Target, a thioesterase domain-containing protein from Varibaculum: MTKKLVYREEVDDPIALPDLTDPEQTSRFLRSLPDVSDKCPSAQAQLIEAMGIRFHHLAGDLMVCSMPVEGNRQTLGVLHGGANAVLGETTGSLAANYAAPKDKHAVGSNIFVTHHRPAIAGRVYCVATLAQSGRTLATYFLKIFSEDGKLTASGTHTCAFVDD
Starting binder, a minibinder of 76 residues: SQELRDLIKEALPMIEEFAKENDNGDGDVLMVMFEQILEEFGADENGPGNMSPEQAQQFKQQMQALKDLVKKVAAQ

A model of the two together, with the target as the first chain:
Amino acid sequence: MTKKLVYREEVDDPIALPDLTDPEQTSRFLRSLPDVSDKCPSAQAQLIEAMGIRFHHLAGDLMVCSMPVEGNRQTLGVLHGGANAVLGETTGSLAANYAAPKDKHAVGSNIFVTHHRPAIAGRVYCVATLAQSGRTLATYFLKIFSEDGKLTASGTHTCAFVDD
Amino acid sequence: SQELRDLIKEALPMIEEFAKENDNGDGDVLMVMFEQILEEFGADENGPGNMSPEQAQQFKQQMQALKDLVKKVAAQ
Repeated sequence: MTKKLVYREEVDDPIALPDLTDPEQTSRFLRSLPDVSDKCPSAQAQLIEAMGIRFHHLAGDLMVCSMPVEGNRQTLGVLHGGANAVLGETTGSLAANYAAPKDKHAVGSNIFVTHHRPAIAGRVYCVATLAQSGRTLATYFLKIFSEDGKLTASGTHTCAFVDD
Repeated sequence: SQELRDLIKEALPMIEEFAKENDNGDGDVLMVMFEQILEEFGADENGPGNMSPEQAQQFKQQMQALKDLVKKVAAQ
């Protein structure tokens, strides 16, 4: 029995982004988002579950996921820098799979993450926005924020669309 | 350095030629990737700007990965 890839269960209605350069607006926006992880079977994937990643908006042009600092700390006690990359990859890949054409799915090709500020407590949120999409490629801008709306990491994630 | 400048000057024409030959949106994706690498490292299409040795190594890796992706997509 061939296992079906199930990424695109329920697409959330479009929402407007605030000015993400303003920490107060960003914090209010992120805090207003529901937990919609139950809408997407990927929330139960092994690494996603292990890192405590939750989903907050599910659409091919905008994906929002979060991750707790607790359970993902490096040896000096702040969020592990590599955890930013996992959150970014997860958010970008999920978005690309929601955008993927029929009978295709997205696989990661490249990720680039710059770490700006340490995250010390609470959750961090990744906002992935579609930068450009083509026949076989899609790239997403990644912005990762602490709960107070400050940018802690940023980058890009590029996926290739491949046949199921 | 001249190596970094050469990488920038090699990558841009590759992407432009791909986009000219393939009117399917993938060229635009590759261009966005190129522009984002430049912006992140403070470079532009005319030169690399100032980079630490660590930044220069990361820049080289990202630009080479981009060039490899252009070739891979073009071969399909």

Thioesterases cleave thioester bonds. The site considered here is a patch of neighbouring β-strands on the target, built from Ser109 to Thr114, Ala131 to Ser133, Leu137 to Phe141 and Ser154 to Thr158, together with the loop residues Gly134, Arg135 and Thr136. It is mixed in character: Phe112, Leu137 and Phe141 offer greasy surface, the serines, threonines and Asn110 offer hydrogen-bonding groups, and Arg135 carries a positive charge. The binder meets it mainly with its second helix, which includes residues 26 to 41, and less extensively with its third, which includes residues 58 to 73. Asn24 lies in the loop just before the second helix.

Every structure and every binding outcome described here is computed, and none has been measured. Each trial is compared with the parent, meaning the best design so far; a variant that outranks its parent becomes the next parent, and any other is set aside.

The first trial makes a single change to the starting design, valine in place of Ala43. This residue sits in the loop after the second helix and has no steady contact with the target. Under the Val43 variant, interaction with the target is predicted to be disfavoured, and the starting design remains the parent. The model gives no dependable placement for the variant, so there are no new contacts to read. Since Ala43 does not touch the target, the contacts do not explain the loss.

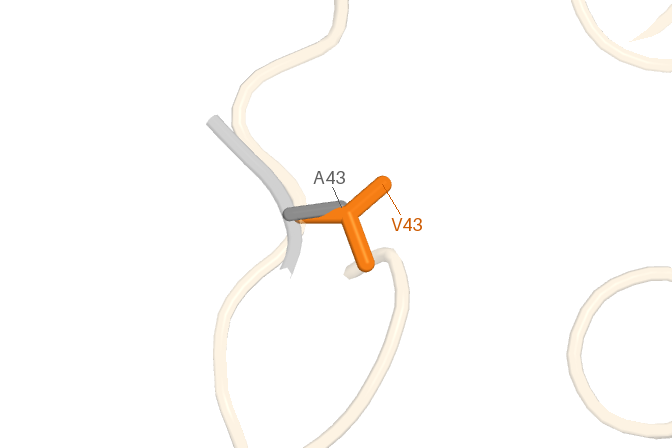
Valine in place of Ala43, with the old side chain gray and the new one orange; target residues, blue where drawn, are too distant to appear. Throughout, dashed lines are the polar contacts of just the one model drawn; some don't hold up in repeat predictions, and the text doesn't count them.

The second trial places tyrosine at position 28 in place of Asp28, a second-helix residue that packs against the target's Gln132. Swapping in Tyr28 is predicted to leave a much weaker binder of the target, and the parent is unchanged. The variant has no reliable modelled pose. A plausible reason is size: a bulky aromatic ring replaces a small acidic side chain beside Gln132.

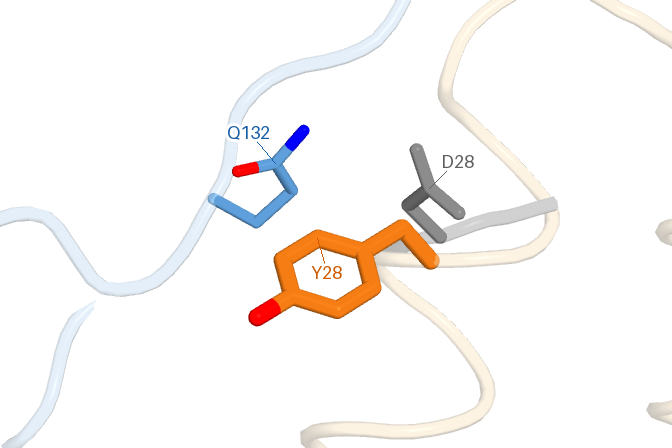
Tyrosine in place of Asp28, beside the target's Gln132.

The third trial puts arginine in place of Asn24. The asparagine pairs backbone to backbone with the target's Arg135 through a hydrogen bond and also packs against that residue. The read on Arg24 is a probable loss in affinity, and a large one by prediction, so the parent stands. No trustworthy pose emerges, but charge offers a likely reason: the change sets a second positive side chain next to Arg135.

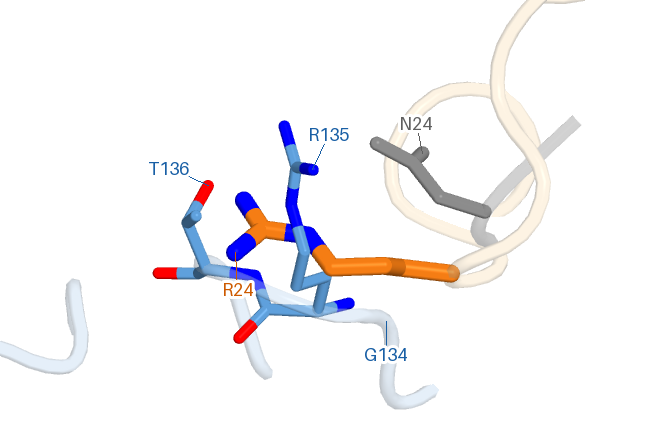
Arginine in place of Asn24, laid onto the parent's pose near the target's Gly134, Arg135 and Thr136.

The fourth trial combines aspartate in place of Asn24 with threonine in place of Val32. Asn24 has the Arg135 contacts just described, while Val32, on the second helix, packs on the target's Gln132, Thr139 and Phe141. In simulations of the complex, the double variant is predicted to bind more favourably than the parent, and it becomes the new parent. Asp24 keeps the backbone hydrogen bond and adds a salt bridge to Arg135. Thr32 keeps only its packing on Thr139, and two contacts elsewhere disappear, Asp26 with Gly134 and Glu40 with Thr114. The new charge pairing is the likeliest source of the predicted gain, although the two changes are not separated.

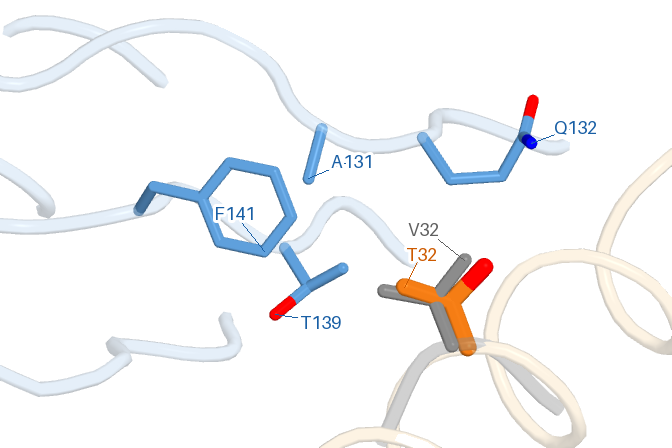
Threonine in place of Val32, near the target's Ala131, Gln132, Thr139 and Phe141.

The fifth trial makes three changes: alanine in place of Met33, arginine in place of Gln36 and phenylalanine in place of Val73. Met33 packs on the target's Asn110 and Thr158, Gln36 on Phe141 and Thr156, and Val73, on the third helix, on Leu137. Under this triple variant, interaction with the target is predicted to be disfavoured, and the parent is retained. Ala33 only grazes Thr158. Arg36 holds the contacts of Gln36, and Phe73 adds Thr136 to Leu137, but Asp26 loses its packing on Arg135, and Val29 and Thr32 lose theirs on Thr139. The shortened side chain at position 33 probably contributes, though the trial cannot assign the loss to one change.

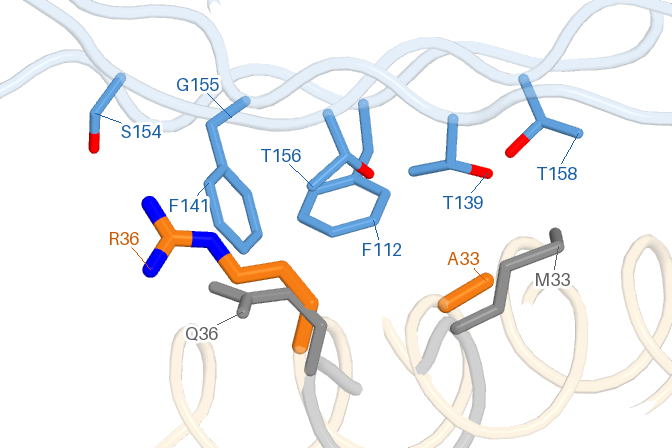
Arginine in place of Gln36 and alanine in place of Met33, near target residues including Phe141, Thr156 and Thr158.

The sixth trial pairs glutamine in place of Met33 with methionine in place of Val73. The old residues make the same contacts as before, Met33 with Asn110 and Thr158, and Val73 with Leu137. Swapping in this pair is predicted to leave a weaker binder of the target, and the parent does not change. Gln33 forms hydrogen bonds to Asn110 and Thr158, and Met73 still packs on Leu137. Ala65 gains contact with Phe112, while Glu40 and Phe41 lose theirs. The new hydrogen bonds evidently do not compensate in the model, perhaps because a polar side chain replaces a greasy one.

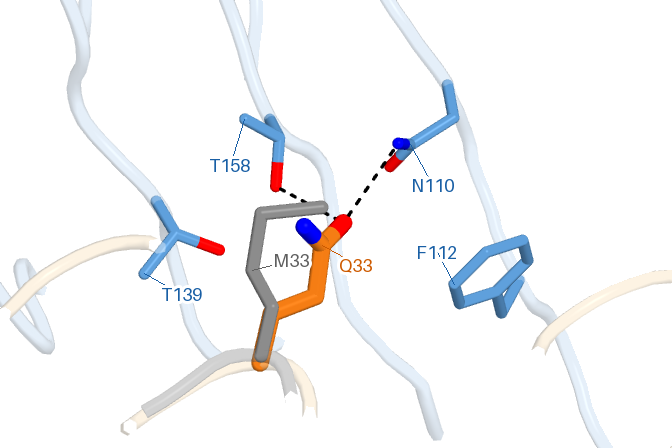
Glutamine in place of Met33, near the target's Asn110, Phe112, Thr139 and Thr158.

The seventh trial is a single change, aspartate in place of Glu40, which packs on the target's Phe112 from the second helix. The read on Asp40 is a probable gain in affinity, again only a predicted one, and the variant is carried forward as the parent. Asp40 itself touches Thr114, Ser154 and Gly155 only lightly. Around it, Ile37 and Ala65 now pack on Phe112, while Phe41 no longer does and Asp26 loses its packing on Arg135. The shorter acid may let greasier neighbours cover Phe112.

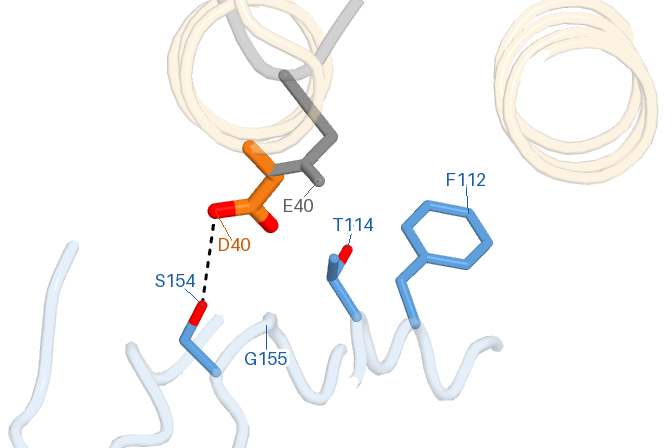
Aspartate in place of Glu40, near the target's Phe112, Thr114, Ser154 and Gly155.

The eighth trial joins asparagine in place of Asp26 with methionine in place of Phe41. The side chain of Asp26 hydrogen-bonds to the backbone of the target's Arg135, Thr136 and Leu137 and to the side chain of Thr136; Phe41 makes only slight contact with Thr114. In simulations of the complex, the variant is predicted to bind far less favourably than the parent, which is kept. No dependable pose is available. Loss of the negative charge close to Arg135 is a reasonable suspect, but Met41 may share the blame.

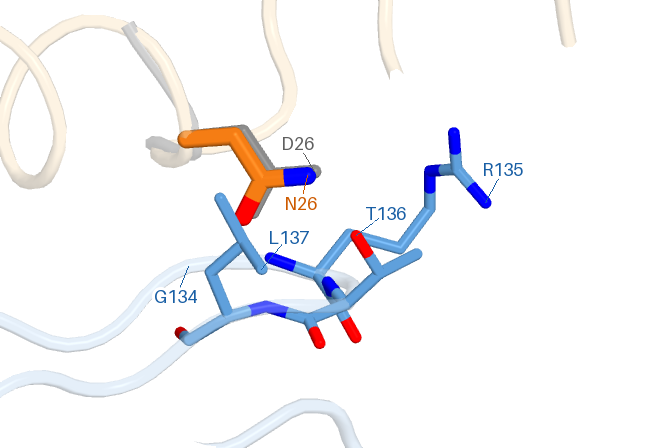
Asparagine in place of Asp26, laid onto the parent's pose near the target's Gly134, Arg135, Thr136 and Leu137.

The ninth trial brings together arginine in place of Phe41, leucine in place of Gln62 and histidine in place of Leu69. Phe41 brushes Thr114, Gln62 packs on Phe112 from the third helix, and Leu69 lies loosely against Ser109, Asn110 and Thr158. Under the triple variant, interaction with the target is predicted to be strongly disfavoured, and the parent holds. The model finds no reliable pose. All three changes alter polarity, and nothing here tells which matters most.

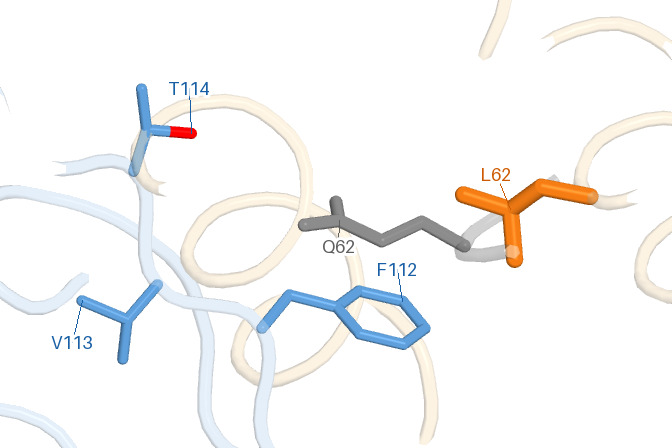
Leucine in place of Gln62, laid onto the parent's pose near the target's Phe112, Val113 and Thr114.

The tenth trial tests alanine alone in place of Gln62, the residue that packs on Phe112. Swapping in Ala62 is predicted to leave a much weaker binder of the target, so the parent stays. Yet Ala62 still packs on Phe112, and the listed contacts do not account for so large a drop. The loss of a long polar side chain is the obvious chemical difference.

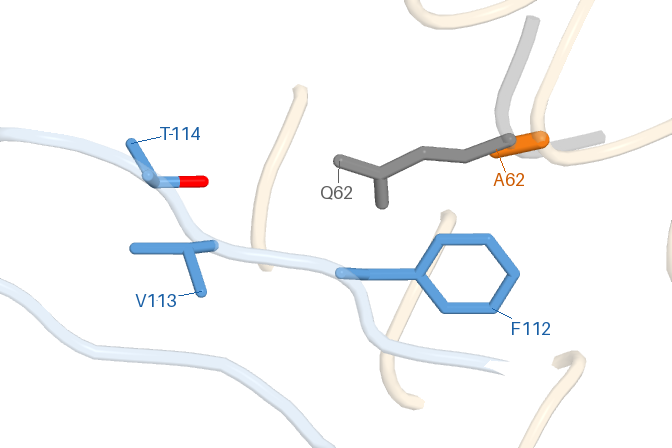
Alanine in place of Gln62, near the target's Phe112, Val113 and Thr114.

The eleventh trial returns to the same position with glutamate in place of Gln62, whose contact is again Phe112. The read on Glu62 is a probable gain in predicted affinity, and this variant becomes the parent. Glu62 keeps the packing on Phe112, and the side chain of nearby Gln58 now hydrogen-bonds to the backbone of Val113. That extra bond may explain the improvement, since the direct contact at position 62 is unchanged.

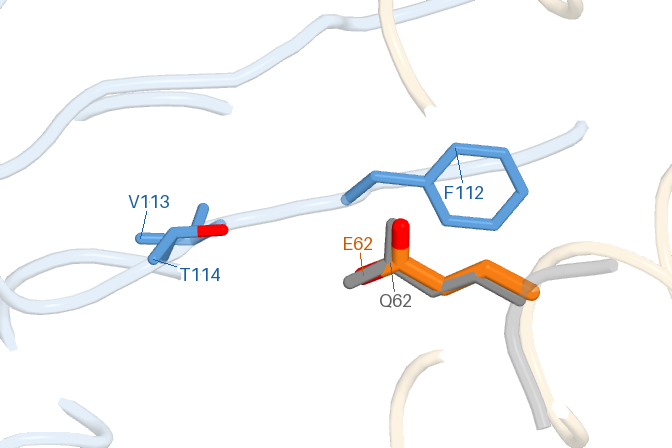
Glutamate in place of Gln62, near the target's Phe112, Val113 and Thr114.

The twelfth trial combines phenylalanine in place of Leu30, glutamate in place of Asp40 and glutamate in place of Ala65. Leu30 packs on Leu137, Asp40 barely reaches Gly155, and Ala65 packs on Phe112. In simulations of the complex, this variant is predicted to bind far less favourably than the parent, which is retained. There is no trustworthy pose to inspect. Each new side chain is larger than the old one, so crowding is possible, but the three effects remain entangled.

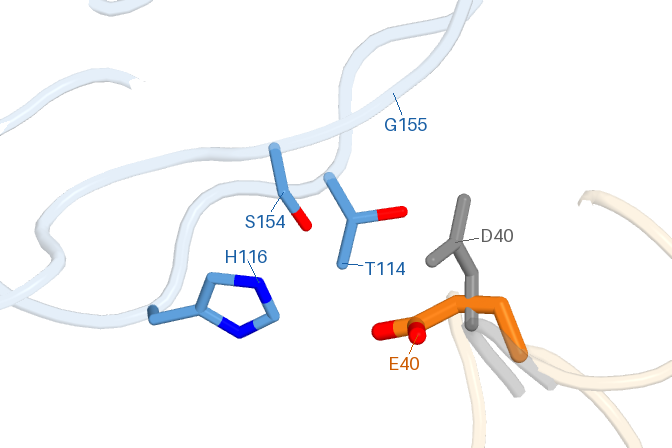
Glutamate in place of Asp40, laid onto the parent's pose near the target's Thr114, His116, Ser154 and Gly155.

The thirteenth trial sets glycine in place of Asp28, arginine in place of Met33 and aspartate in place of Glu62. Asp28 packs on Gln132 and Glu62 on Phe112, while Met33 now packs on Asn110, Phe112, Thr139 and Thr158. Under these changes, interaction with the target is predicted to be strongly disfavoured, and the parent is unchanged. The pose is again unreliable. A charged side chain in the place of greasy Met33 is one likely cause among three candidates.

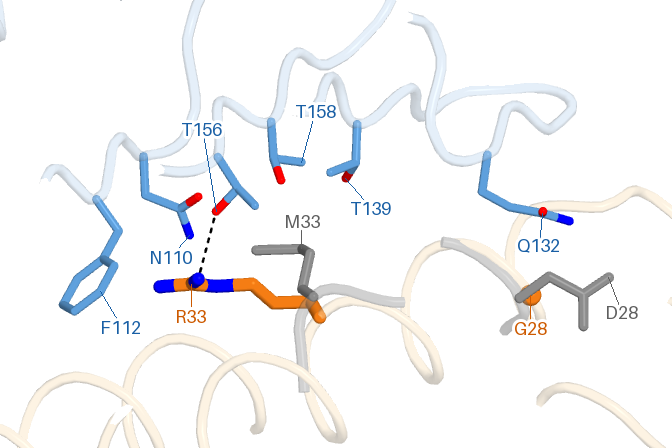
Arginine in place of Met33 and glycine in place of Asp28, near target residues including Asn110, Phe112, Gln132 and Thr158.

The fourteenth trial makes alanine replace Gln36, glutamate replace Asp40 and histidine replace Phe41. Gln36 packs on Phe141 and Thr156, Asp40 barely meets Gly155, and Phe41 lightly touches Thr114. Swapping in all three is predicted to leave a stronger binder of the target, and the triple variant becomes the parent. Ala36 touches Phe141 and Thr156 only lightly, and His41 does no more at Thr114 than Phe41 did. Glu40, however, packs on Ser154 and hydrogen-bonds to it. That bond is a likely contributor, though the trial does not isolate it.

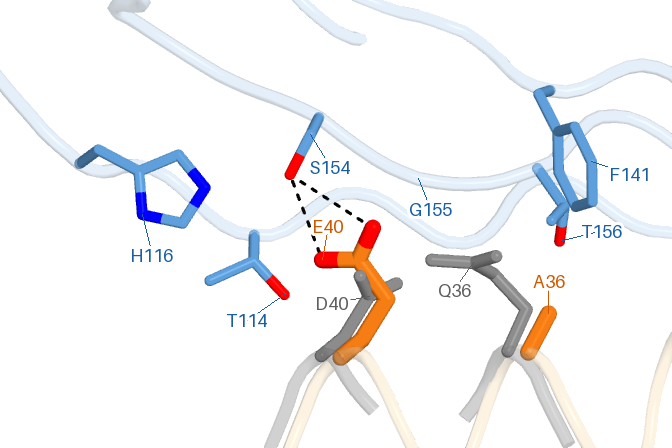
Glutamate in place of Asp40 and alanine in place of Gln36, near target residues including Phe141, Ser154, Gly155 and Thr156.

The fifteenth trial changes one residue, with asparagine in place of Ile37, which packs on Phe112. The read on Asn37 is a probable loss in affinity, predicted to be large, and the parent remains. No dependable pose results. Polarity gives a simple explanation: asparagine is probably a poor substitute for a greasy side chain against an aromatic ring.

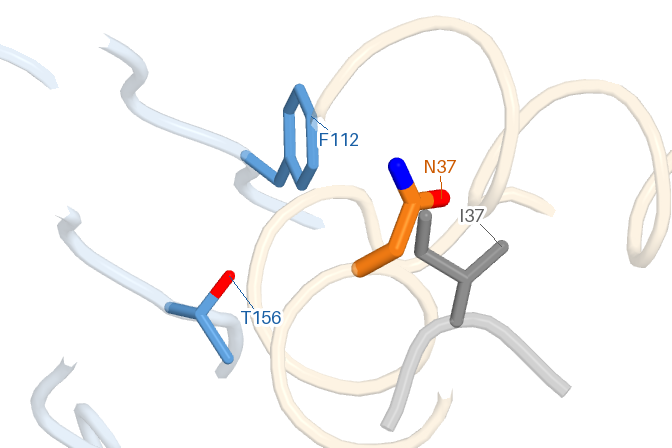
Asparagine in place of Ile37, laid onto the parent's pose near the target's Phe112 and Thr156.

The sixteenth trial couples glutamine in place of Glu40 with alanine in place of Leu69. Glu40 packs on Ser154 and hydrogen-bonds to it; Leu69 skims Ser109, Asn110 and Thr158. In simulations of the complex, the pair is predicted to bind far less favourably than the parent, which stays in place. Gln40 only grazes Thr114, Ser154 and Gly155, Ala69 has no steady contact, and Met33 loses its packing on Asn110, Phe112 and Thr139. The smaller side chain at position 69 may loosen this region, but the loss of charge at position 40 cannot be excluded.

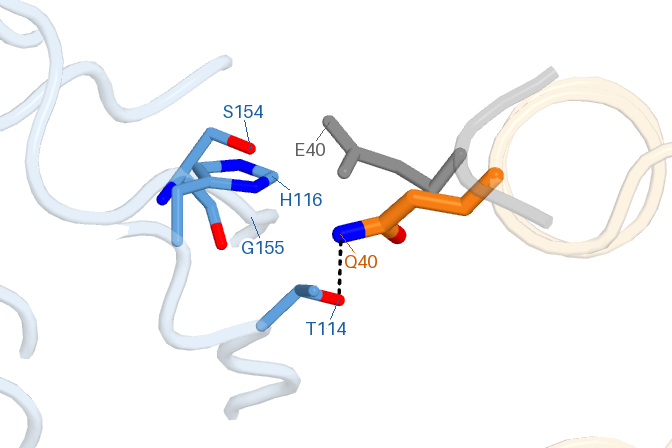
Glutamine in place of Glu40, near the target's Thr114, His116, Ser154 and Gly155.

The seventeenth trial unites glutamate in place of Met33 with leucine in place of Ala65. Met33 packs on Asn110, Phe112, Thr139 and Thr158, and Ala65 packs on Phe112. Under the double variant, interaction with the target is predicted to be strongly disfavoured, and the parent is kept. Glu33 hydrogen-bonds to Asn110 and Thr158 and still packs on Phe112, but Leu65 barely touches Asn110. Placing a charge where methionine made greasy contacts probably costs more than the hydrogen bonds return, with Leu65 a possible second cause.

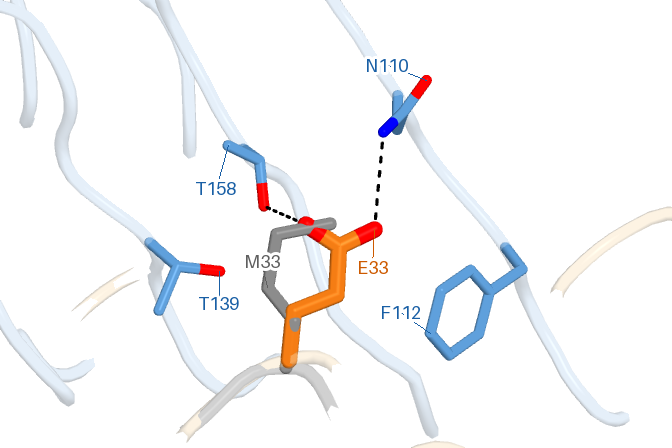
Glutamate in place of Met33, near the target's Asn110, Phe112, Thr139 and Thr158.

The eighteenth trial matches phenylalanine in place of Leu30 with methionine in place of Ala65. Leu30 packs on Leu137 and Ala65 on Phe112. Swapping in both is predicted to leave a much weaker binder of the target, and the parent does not move. The model offers no reliable pose. Both new side chains are bulkier, which suggests limited room, without showing which one does the harm.

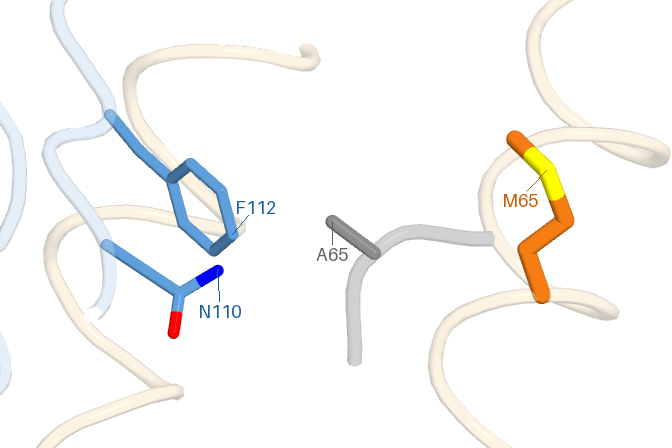
Methionine in place of Ala65, laid onto the parent's pose near the target's Asn110 and Phe112.

The nineteenth trial tests arginine alone in place of Ala36, which lightly touches Phe141 and Thr156. The read on Arg36 is a probable loss in affinity, and the predicted loss is large, so the parent stands. No trustworthy pose is found. A long, charged side chain replaces a very small one, and size or charge could each be responsible.

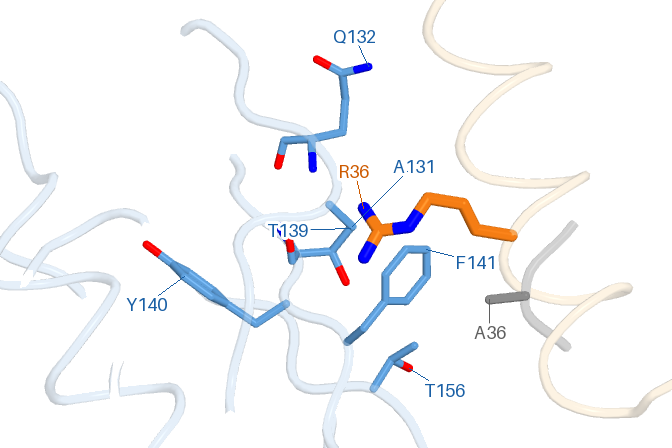
Arginine in place of Ala36, laid onto the parent's pose near target residues including Gln132, Phe141 and Thr156.

The best design overall is therefore the variant from the fourteenth trial, which is predicted to bind far better than the starting design. It carries Asp24, Thr32, Ala36, Glu40, His41 and Glu62.

Final binder: SQELRDLIKEALPMIEEFAKENDDGDGDVLMTMFEAILEEHGADENGPGNMSPEQAQQFKQEMQALKDLVKKVAAQ

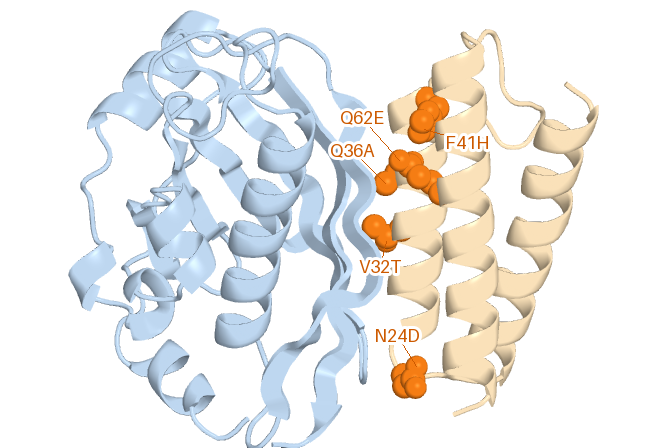
The whole modelled complex, target pale blue and binder pale orange, with the side chains that differ from the starting design as orange spheres.

Taken together, the predictions favour a binder that treats this site as two regions. Around the loop at Arg135 they favour acidic side chains. Asp24 forms a salt bridge there and Asp26 hydrogen-bonds along the loop, whereas arginine at position 24 is heavily penalised on its own. Asparagine at position 26 also fares badly, though only alongside another change. Asp28 is best left alone, since tyrosine there is predicted to weaken binding by itself.

Around Phe112 they favour a compact, greasy surface with an acidic rim. Ile37 is clearly preferred to asparagine. Met33 is preferred to alanine, glutamine, arginine and glutamate, although each of these arrives with other changes, and hydrogen bonds gained at that position do not rescue the design. Ala65 seems to need to stay small, because glutamate, leucine and methionine all appear in losing combinations. At position 62, glutamate is favoured over glutamine, and glutamine over alanine.

Some positions depend on their surroundings. Aspartate at position 40 is predicted to improve one parent, yet glutamate returns there in a later winning combination, where it hydrogen-bonds to Ser154; an acid is the common feature. Position 36 accepts alanine in that same combination but not arginine in the final design. Leu30 and Leu69 are best kept for now, since their replacements appear only in losing combinations. What the predictions advise against is positive charge beside Arg135, polar or charged groups in place of the greasy residues facing Phe112, and added bulk where the helices lie close to the strands.